# Designing a minibinder for a DUF4265 protein

The surface covered by this binder has two main parts: a long loop at the target's N-terminus, and a neighboring patch of strands bearing hydrophobic side chains. The target is a DUF4265 domain-containing protein from Gammaproteobacteria, and the binder is a three-helix protein of 63 residues.

Target sequence: MSKIFQRGDYVAIHENPVWRDESDFIIRAYLEENKGRNEWEQLWAKRLDDRRFSLCCIPFFAYNLALGDEVETDGSYVVEGVVRPSGQFTFRIWFGESTRPESKGDVVRQLEAIGASLEWSSDNLLAVSAKGAAQTKEVADYLYSRQNAGDLIYETGRQ

Starting binder: NLTDEEFEQEADDLVEAAKQNPEEEEAIFEEFFDLVIDFTGLVGPIEDQKKFIRAHFEEALAQ

A model of the two together, with the target as the first chain:
């Protein structure tokens, strides 16, 4: 089995892309070089043109990208930049290893009640996409309050 | 990320599960596809990647 399929570079993957049903193409974003090895994030996308794509997942690590952004790639399908912003805004939430499942569930339920889109990278990393200024503010205010309470750490997906 | 051994084990487990549960084969193939895409980091048209990976999945089922 593995003889036919060869291990690639390190790739952050999207097991449950939020818009999986709309996607028809896989592209990647460069993250960094770490210990002599390039690191990439896999991105599920809908093809718009030869090298233009609409993102179908919420970026976990790549900065300045958001769900629904139209991006341009090079010939190897590496993201070079955003050509049309979607208006979505990316947040990333890290939970501590000792965070109880019910606390994570409360955060998920509140973010869903606000109307944000959610995508898990791992047990402790949750990506969030907010649509428009009002929803973005609601998400930010909620996450700030939970961070101040010590329940999580968050960042925005902008650099 | 999976080690080579973890990938082989998970891939073999999915093929075995499909052999034991033919009615679940398509759902199991979708898991197998995701596993392979994660391990290889392949980019490109999903339809072409599914055709390639399905051919190998079906070959393994026939063993």
């Amino acid at each position: 089995m593995s003889k036919i399929f060869q291990r690639g570079d390190y790739v952050a993957i999207h097991e449950n892309p939020v818009w999986r049903d709309e996607s028809d193409f896989i592209i990647r974003a460069y993250l960094e070089e770490n210990k002599g090895r390039n690191e990439w994030e896999q991105l599920w996308a809908k093809r718009l043109d030869d090298r233009r794509f609409s993102l179908c997942c919420i970026p976990f690590f790549a900065y300045n990208l958001a769900l629904g952004d139209e991006v341009e790639t090079d010939g190897s399908y590496v993201v070079e930049g955003v050509v049309r912003p979607s208006g979505q805004f990316t947040f990333r939430i890290w939970f501590g290893e000792s965070t109880r499942p019910e606390s994570k569930g409360d955060v998920v339920r509140q973010l869903e009640a606000i109307g944000a889109s959610l995508e898990w990278s791992s047990d402790n990393l949750l990506a969030v996409s907010a649509k428009g200024a009002a929803q973005t503010k609601e998400v930010a205010d909620y996450l700030y309050s939970r961070q101040n309470a010590g329940d999580l750490i968050y960042e925005t997906g902008r650099q | 990320n999976l080690t080579d051994e973890e990938f082989e084990q998970e891939a073999d487990d999915l093929v075995e599960a499909a052999k034991q549960n033919p009615e679940e084969e398509e759902a199991i193939f979708e898991e197998f596809f995701d596993l392979v895409i994660d391990f290889t980091g392949l980019v490109g048209p999903i339809e072409d990647q599914k055709k390639f990976i399905r051919a190998h999945f079906e070959e393994a089922l026939a063993q």

Nothing here is measured in a laboratory: both structures and outcomes are computer predictions. Each candidate makes one or more replacements in the baseline, the best binder design so far.

## Helix 2 and its neighbors

The first candidate is Asp4Glu/Asp34Glu/His56Glu, one replacement in each helix. The two aspartates form salt bridges with target Arg7 and Arg20, respectively, and the histidine rests against target Ile4 and Phe5. The predicted verdict is neutral, so the baseline stays. Binder Glu34 keeps its bridge, Glu56 keeps its packing and Ala60 reaches target Met1, but Glu4 only grazes its arginine. These positions seem to allow some latitude.

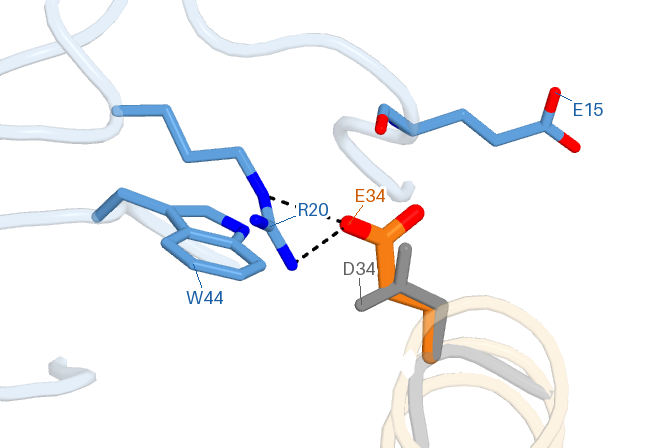
Asp34Glu near target Glu15, Arg20 and Trp44, with the old side chain gray, the new one orange and target residues blue. Dashes in these pictures mark polar contacts in a single prediction; the discussion ignores those that don't recur across predictions.

Phe39Val/Ile46Tyr changes helices 2 and 3. Binder Phe39 lies against target Gln6 and Arg7, with a backbone hydrogen bond to Gly8. Binder Ile46 touches target Ser23 through Ile26 and Trp44, and bonds to the Asp24 backbone. The expected effect on affinity is strongly detrimental. No reliable bound arrangement emerges. Valine may be too small, or tyrosine too bulky, but their effects cannot be separated.

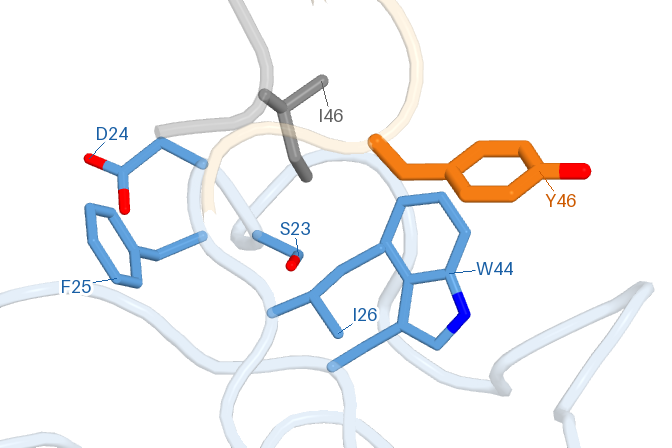
Ile46Tyr beside target Ser23, Asp24, Phe25, Ile26 and Trp44.

Asp38Asn neutralizes a helix 2 side chain that leans on target Ile13. In silico, affinity improves over the baseline, and the replacement is carried forward. Asparagine keeps that packing and adds a hydrogen bond to target Gln42. Unlike a carboxylate, an amide can donate hydrogen bonds as well as accept them, which probably helps. Removing a negative charge near target Glu15 may also contribute.

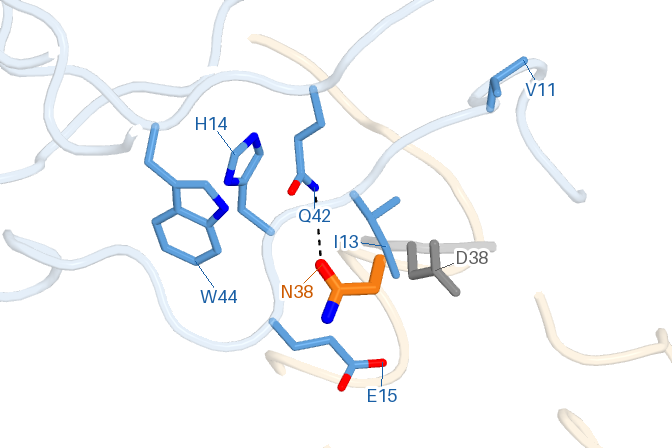
Asp38Asn among target residues including Ile13, Glu15 and Gln42.

Phe39Thr/Gly44Arg replaces the ring lying against target Gln6 and Arg7, along with a loop glycine whose backbone bonds to that of target Ile26. When this pair is modeled, the complex is greatly destabilized. Its geometry is too uncertain to assign contacts. Threonine offers far less packing surface than phenylalanine, while arginine may crowd a loop suited to glycine; either could be responsible.

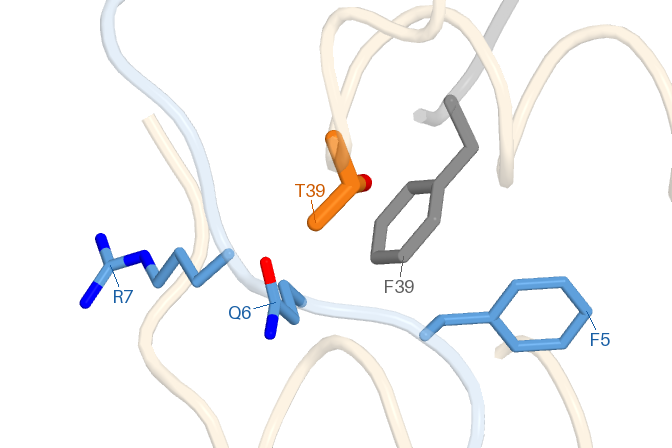
Phe39Thr beside target Phe5, Gln6 and Arg7.

## The loop between helices 2 and 3

Thr3Tyr/Gly41Ser/Gln49Ile alters an N-terminal threonine that brushes target Arg7, a loop glycine whose backbone bonds to target Tyr10, and a helix 3 glutamine with no lasting contact. Predicted binding is improved, and all three enter the baseline. Binder Ser41 hydrogen bonds to target Asp9, including its backbone, and the backbone of binder Leu42 now bonds to target Tyr10. Binder Ile49 meets target Ile26, Tyr3 finds no steady partner, and Val43 leaves target Ile27. The added hydroxyl and the hydrophobic packing are both plausible sources of the gain.

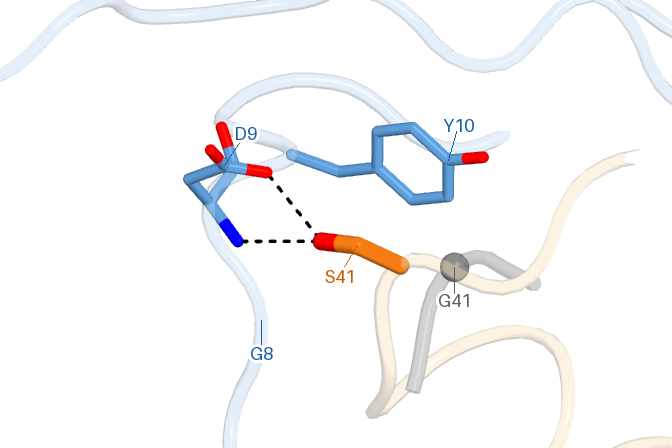
Gly41Ser alongside target Gly8, Asp9 and Tyr10.

Tyr3Leu/Pro45Ser exchanges that unengaged tyrosine and a loop proline resting on target Phe25. The computed verdict is a gain, and both replacements are kept. Binder Leu3 also lacks a steady partner, Ser45 still touches target Phe25, and Ser41 now packs against target Tyr10. Releasing proline's backbone constraint may let the loop settle, although the leucine could contribute too.

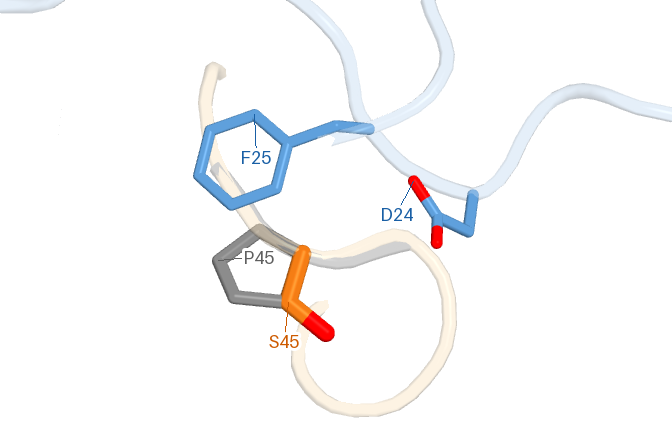
Pro45Ser next to target Asp24 and Phe25.

## Along the target's N-terminal loop

Val36Ile/Phe39Leu changes two helix 2 residues: the valine touches target Phe5, and the phenylalanine touches target Gln6 and Arg7. The predicted effect on affinity is detrimental. Binder Ile36 keeps its contact, but Leu39 retains only the backbone bond to target Gly8. Binder Thr40 and Ser41 also lose their packing against target Phe5 and Tyr10, respectively. Leucine is hydrophobic, yet it probably cannot reproduce the flat face of a ring.

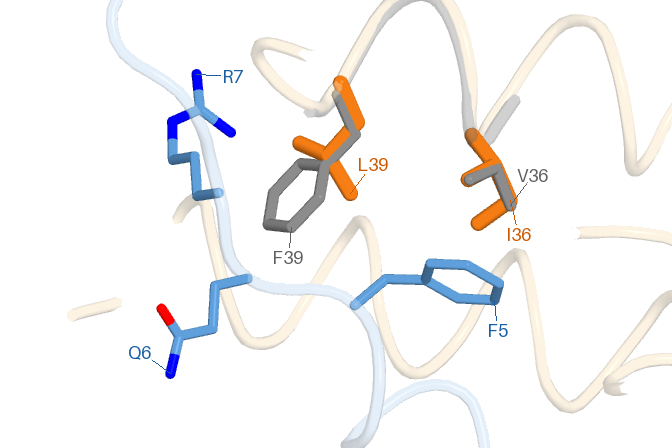
Val36Ile/Phe39Leu facing target Phe5, Gln6 and Arg7.

Ala60Ser adds a hydroxyl near the end of helix 3, where alanine touches target Met1. In silico, affinity is on par with the baseline, which is retained. Serine makes no persistent contact, suggesting that this small patch of packing contributes little.

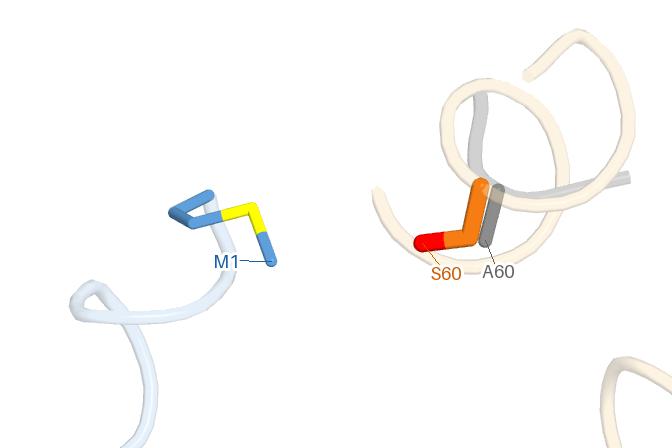
Ala60Ser near target Met1.

Glu8Asp shortens a helix 1 side chain that skims target Met1, Ser2, Lys3 and Phe5. When it is modeled, the stability of the complex is essentially unaffected. Aspartate hydrogen bonds to target Ser2, and binder Asp4 and Phe7 gain contacts nearby. Meanwhile, binder Ile37 and Val43 leave target Ile26, and binder Ala60 leaves target Met1. The gains and losses may cancel.

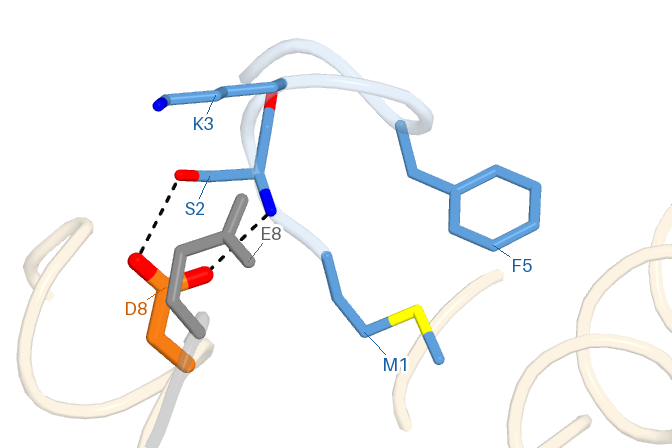
Glu8Asp beside target Met1, Ser2, Lys3 and Phe5.

Val36Ile/Asn38Gln/Ser41Arg enlarges three residues: the valine on target Phe5, the asparagine at target Ile13 and Gln42, and the serine at target Asp9 and Tyr10. Predicted binding is severely impaired. Binder Gln38 touches target Ile13 and Glu15 but lacks the hydrogen bond. Binder Arg41 gives up serine's bonds, touching target Val11 and approaching the likewise positive target Arg28. Binder Phe7, Phe32 and Ile36 all disengage from target Phe5, and binder Phe39 from target Gln6. Lost hydrogen bonds and charge repulsion may together unseat the interface.

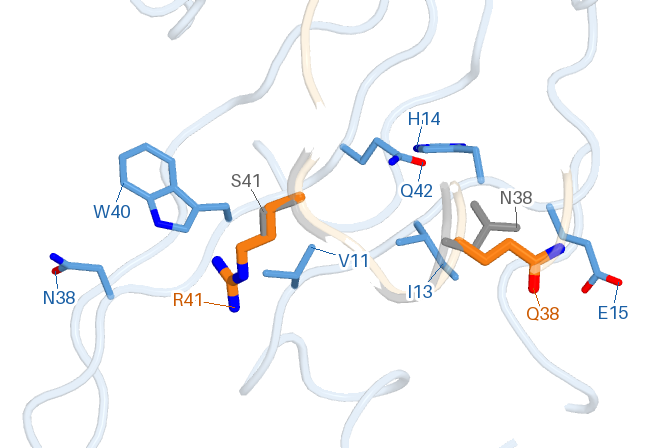
Asn38Gln and Ser41Arg among target residues including Val11, Ile13, Glu15 and Gln42.

Asn38Met puts a nonpolar chain in place of the amide that touches target Ile13 and bonds to Gln42. The predicted verdict is a loss. Methionine preserves the packing but not the bond, while binder Ile37 and Ser41 lose their packing against target Ile26 and Tyr10. Together with the aspartate comparison, this suggests that the site prefers a short, neutral hydrogen-bonding group.

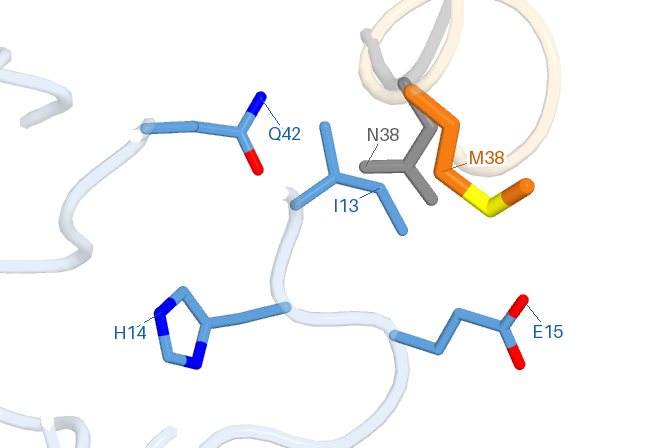
Asn38Met near target Ile13, His14, Glu15 and Gln42.

Phe39Leu, now alone, replaces the residue that covers target Gln6 and Arg7 and bonds to Gly8. The expected effect on affinity is strongly detrimental. Leucine holds no steady contact, the binder shifts, and its Phe7, Phe32 and Val36 come away from target Phe5. The binder's ring thus appears to help position its neighbors as well as making contacts of its own.

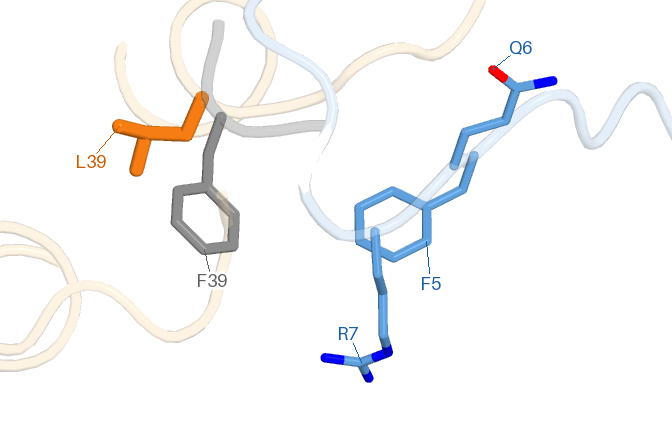
Phe39Leu opposite target Phe5, Gln6 and Arg7.

Glu8Arg reverses the charge of the helix 1 residue that lightly brushes the target's N-terminus. In silico, affinity matches the baseline, so glutamate stays. Arginine packs against target Ser2 and hydrogen bonds to it and to the backbone of target Phe5. Such bonds may merely replace bonds to water, bringing little net benefit.

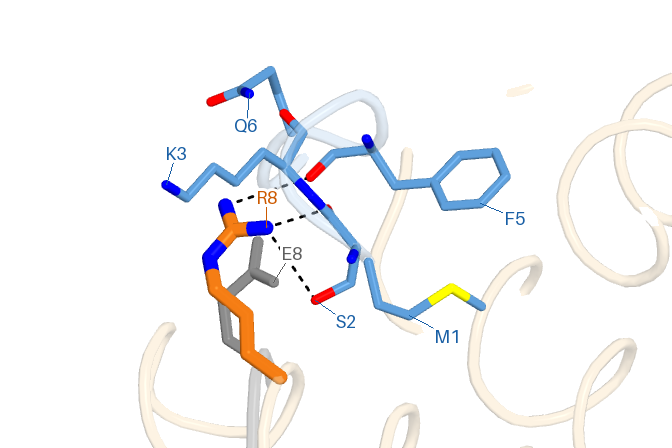
Glu8Arg alongside target Met1, Ser2, Lys3, Phe5 and Gln6.

Glu8Leu/Ala11Val/Ile53Met changes the same glutamate, a helix 1 alanine on target Met1, and a helix 3 isoleucine on target Phe5. When the trio is modeled, the complex is about as stable as before. Binder Leu8 meets target Ser2, and the other two keep their partners. Binder Phe33 and Phe52 reach target Trp44 and Ile4, while binder Ile49 leaves target Ile26. Extra hydrophobic surface here seems tolerated without being rewarded.

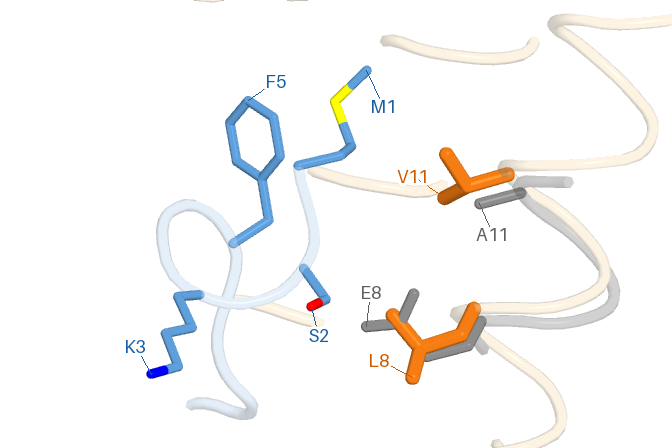
Glu8Leu and Ala11Val near target Met1, Ser2, Lys3 and Phe5.

## Beside the target's strand

Ser45Asp introduces a charge at the binder loop position touching target Phe25. Predicted binding is preserved, and serine remains in the baseline. Aspartate keeps the contact, although binder Ile49 slips off target Ile26. The position apparently has no strict need for a hydroxyl.

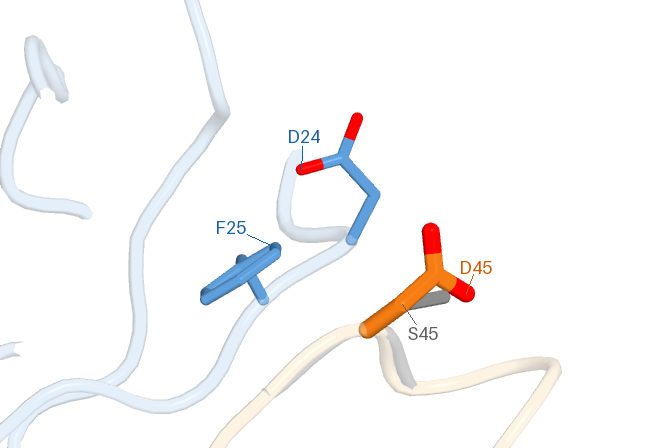
Ser45Asp beside target Asp24 and Phe25.

Ser45Thr adds a methyl group to the same serine on target Phe25. The computed verdict is a loss. Threonine still touches the ring, while binder Ile37 leaves target Ile26. That contact also disappears with the neutral Glu8Asp, so contacts alone do not explain the result. Threonine branches next to the backbone and may constrain the loop in a way that serine and aspartate do not.

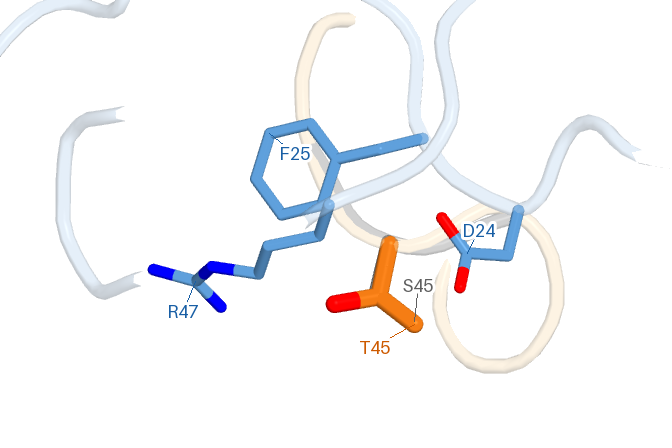
Ser45Thr near target Asp24, Phe25 and Arg47.

## Across the center of the interface

Phe39Lys/Ile49His/Phe52Leu replaces the ring at target Gln6 and Arg7, plus two helix 3 residues that touch target Ile26 and Phe5, respectively. The predicted effect on affinity is severely detrimental. Binder Lys39 keeps only its backbone bond to target Gly8, and neither His49 nor Leu52 stays engaged. Binder Val43 trades target Ile26 for Tyr77, and binder Phe32 and Ser41 lose some packing. Removing so much nonpolar contact is a likely cause, perhaps compounded by placing lysine near target Arg7.

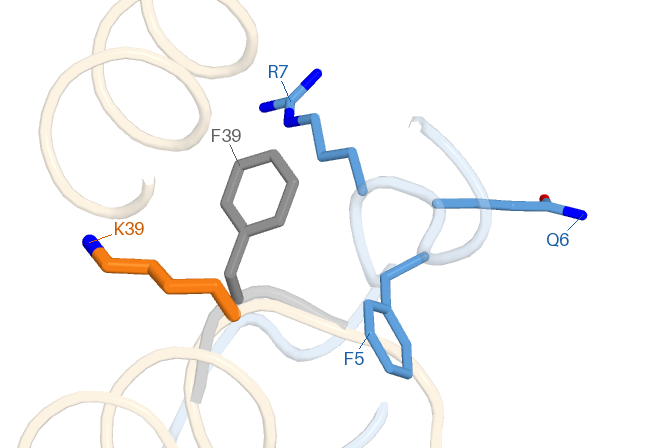
Phe39Lys facing target Phe5, Gln6 and Arg7.

Val36Ile, by itself, adds one carbon to the helix 2 residue on target Phe5. In silico, affinity is level with the baseline, which stands. Isoleucine keeps the contact, though binder Phe32, Ser41 and Ile49 each lose some packing. This suggests that the earlier candidates containing Val36Ile suffer mainly from their other replacements.

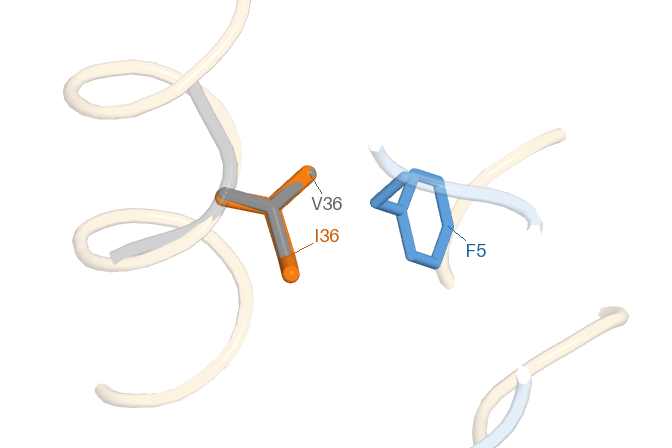
Val36Ile next to target Phe5.

Ser41Gly/Leu42Met/Lys51Ile changes the serine bonded to target Asp9, the leucine whose backbone bonds to target Tyr10, and a helix 3 lysine without a steady partner. Predicted binding is impaired. Binder Gly41 and Met42 merely graze the target, and Ile51 remains unengaged. Binder Val43 regains target Ile27, but binder Asp4, Phe32 and Asn38 lose their links to target Arg7, Phe5 and Gln42, respectively. The loop's hydrogen bonds may support a wider network, though no single replacement can be blamed.

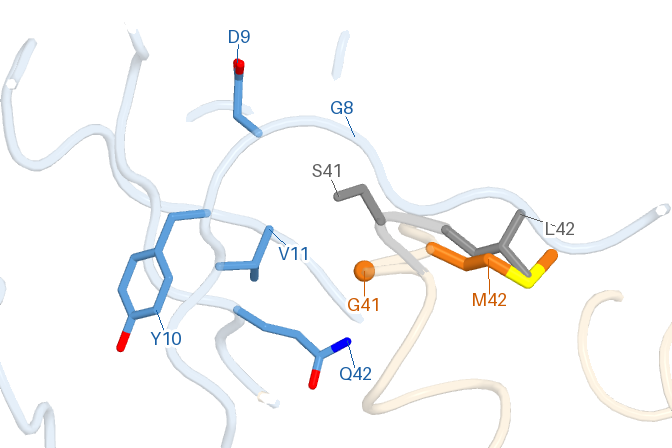
Ser41Gly and Leu42Met beside target Gly8, Asp9, Tyr10, Val11 and Gln42.

## The interface as a whole

The best design carries Thr3Leu/Asp38Asn/Gly41Ser/Pro45Ser/Gln49Ile and is predicted to bind far better than the starting binder. Of these replacements, only Asp38Asn shows its benefit in isolation.

Final binder: NLLDEEFEQEADDLVEAAKQNPEEEEAIFEEFFDLVINFTSLVGSIEDIKKFIRAHFEEALAQ

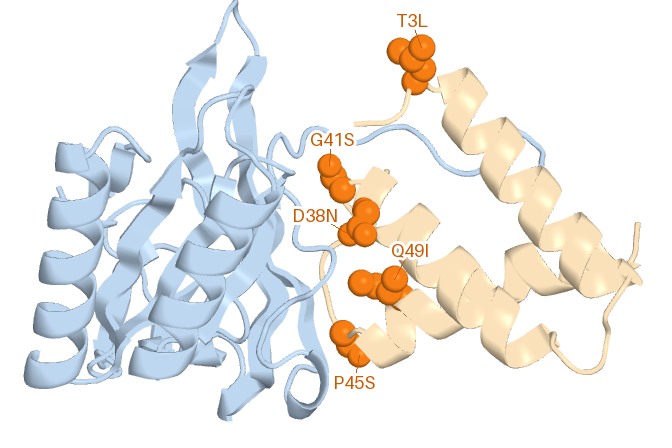
The final complex, with the target pale blue, the binder pale orange and side chains that differ from the start as orange spheres.

The predictions favor hydrophobic cover for two parts of this target. Binder Phe7, Phe32, Val36, Phe52 and Ile53 gather around target Phe5, while binder Ile37, Val43, Ile46 and Ile49 meet target Ile26. Backbone bonds from binder Gly44 and Ile46 fasten the strand, and binder Asp4 and Asp34 pair with target arginines. At binder position 39, the preference is for phenylalanine: every candidate lacking it fares worse, including one with leucine as its only change.

Between these patches, the predictions favor compact polar side chains on the binder: asparagine at 38 for target Gln42 and, less certainly, serine at 41 for target Asp9. Binder position 45 accepts serine or aspartate, while the replacements tried at 8 and 60 make little difference. The changes to avoid are removing the ring at 39, methionine at 38, threonine at 45 and, on the evidence of combined replacements only, arginine at 41 or added bulk at 44 and 46.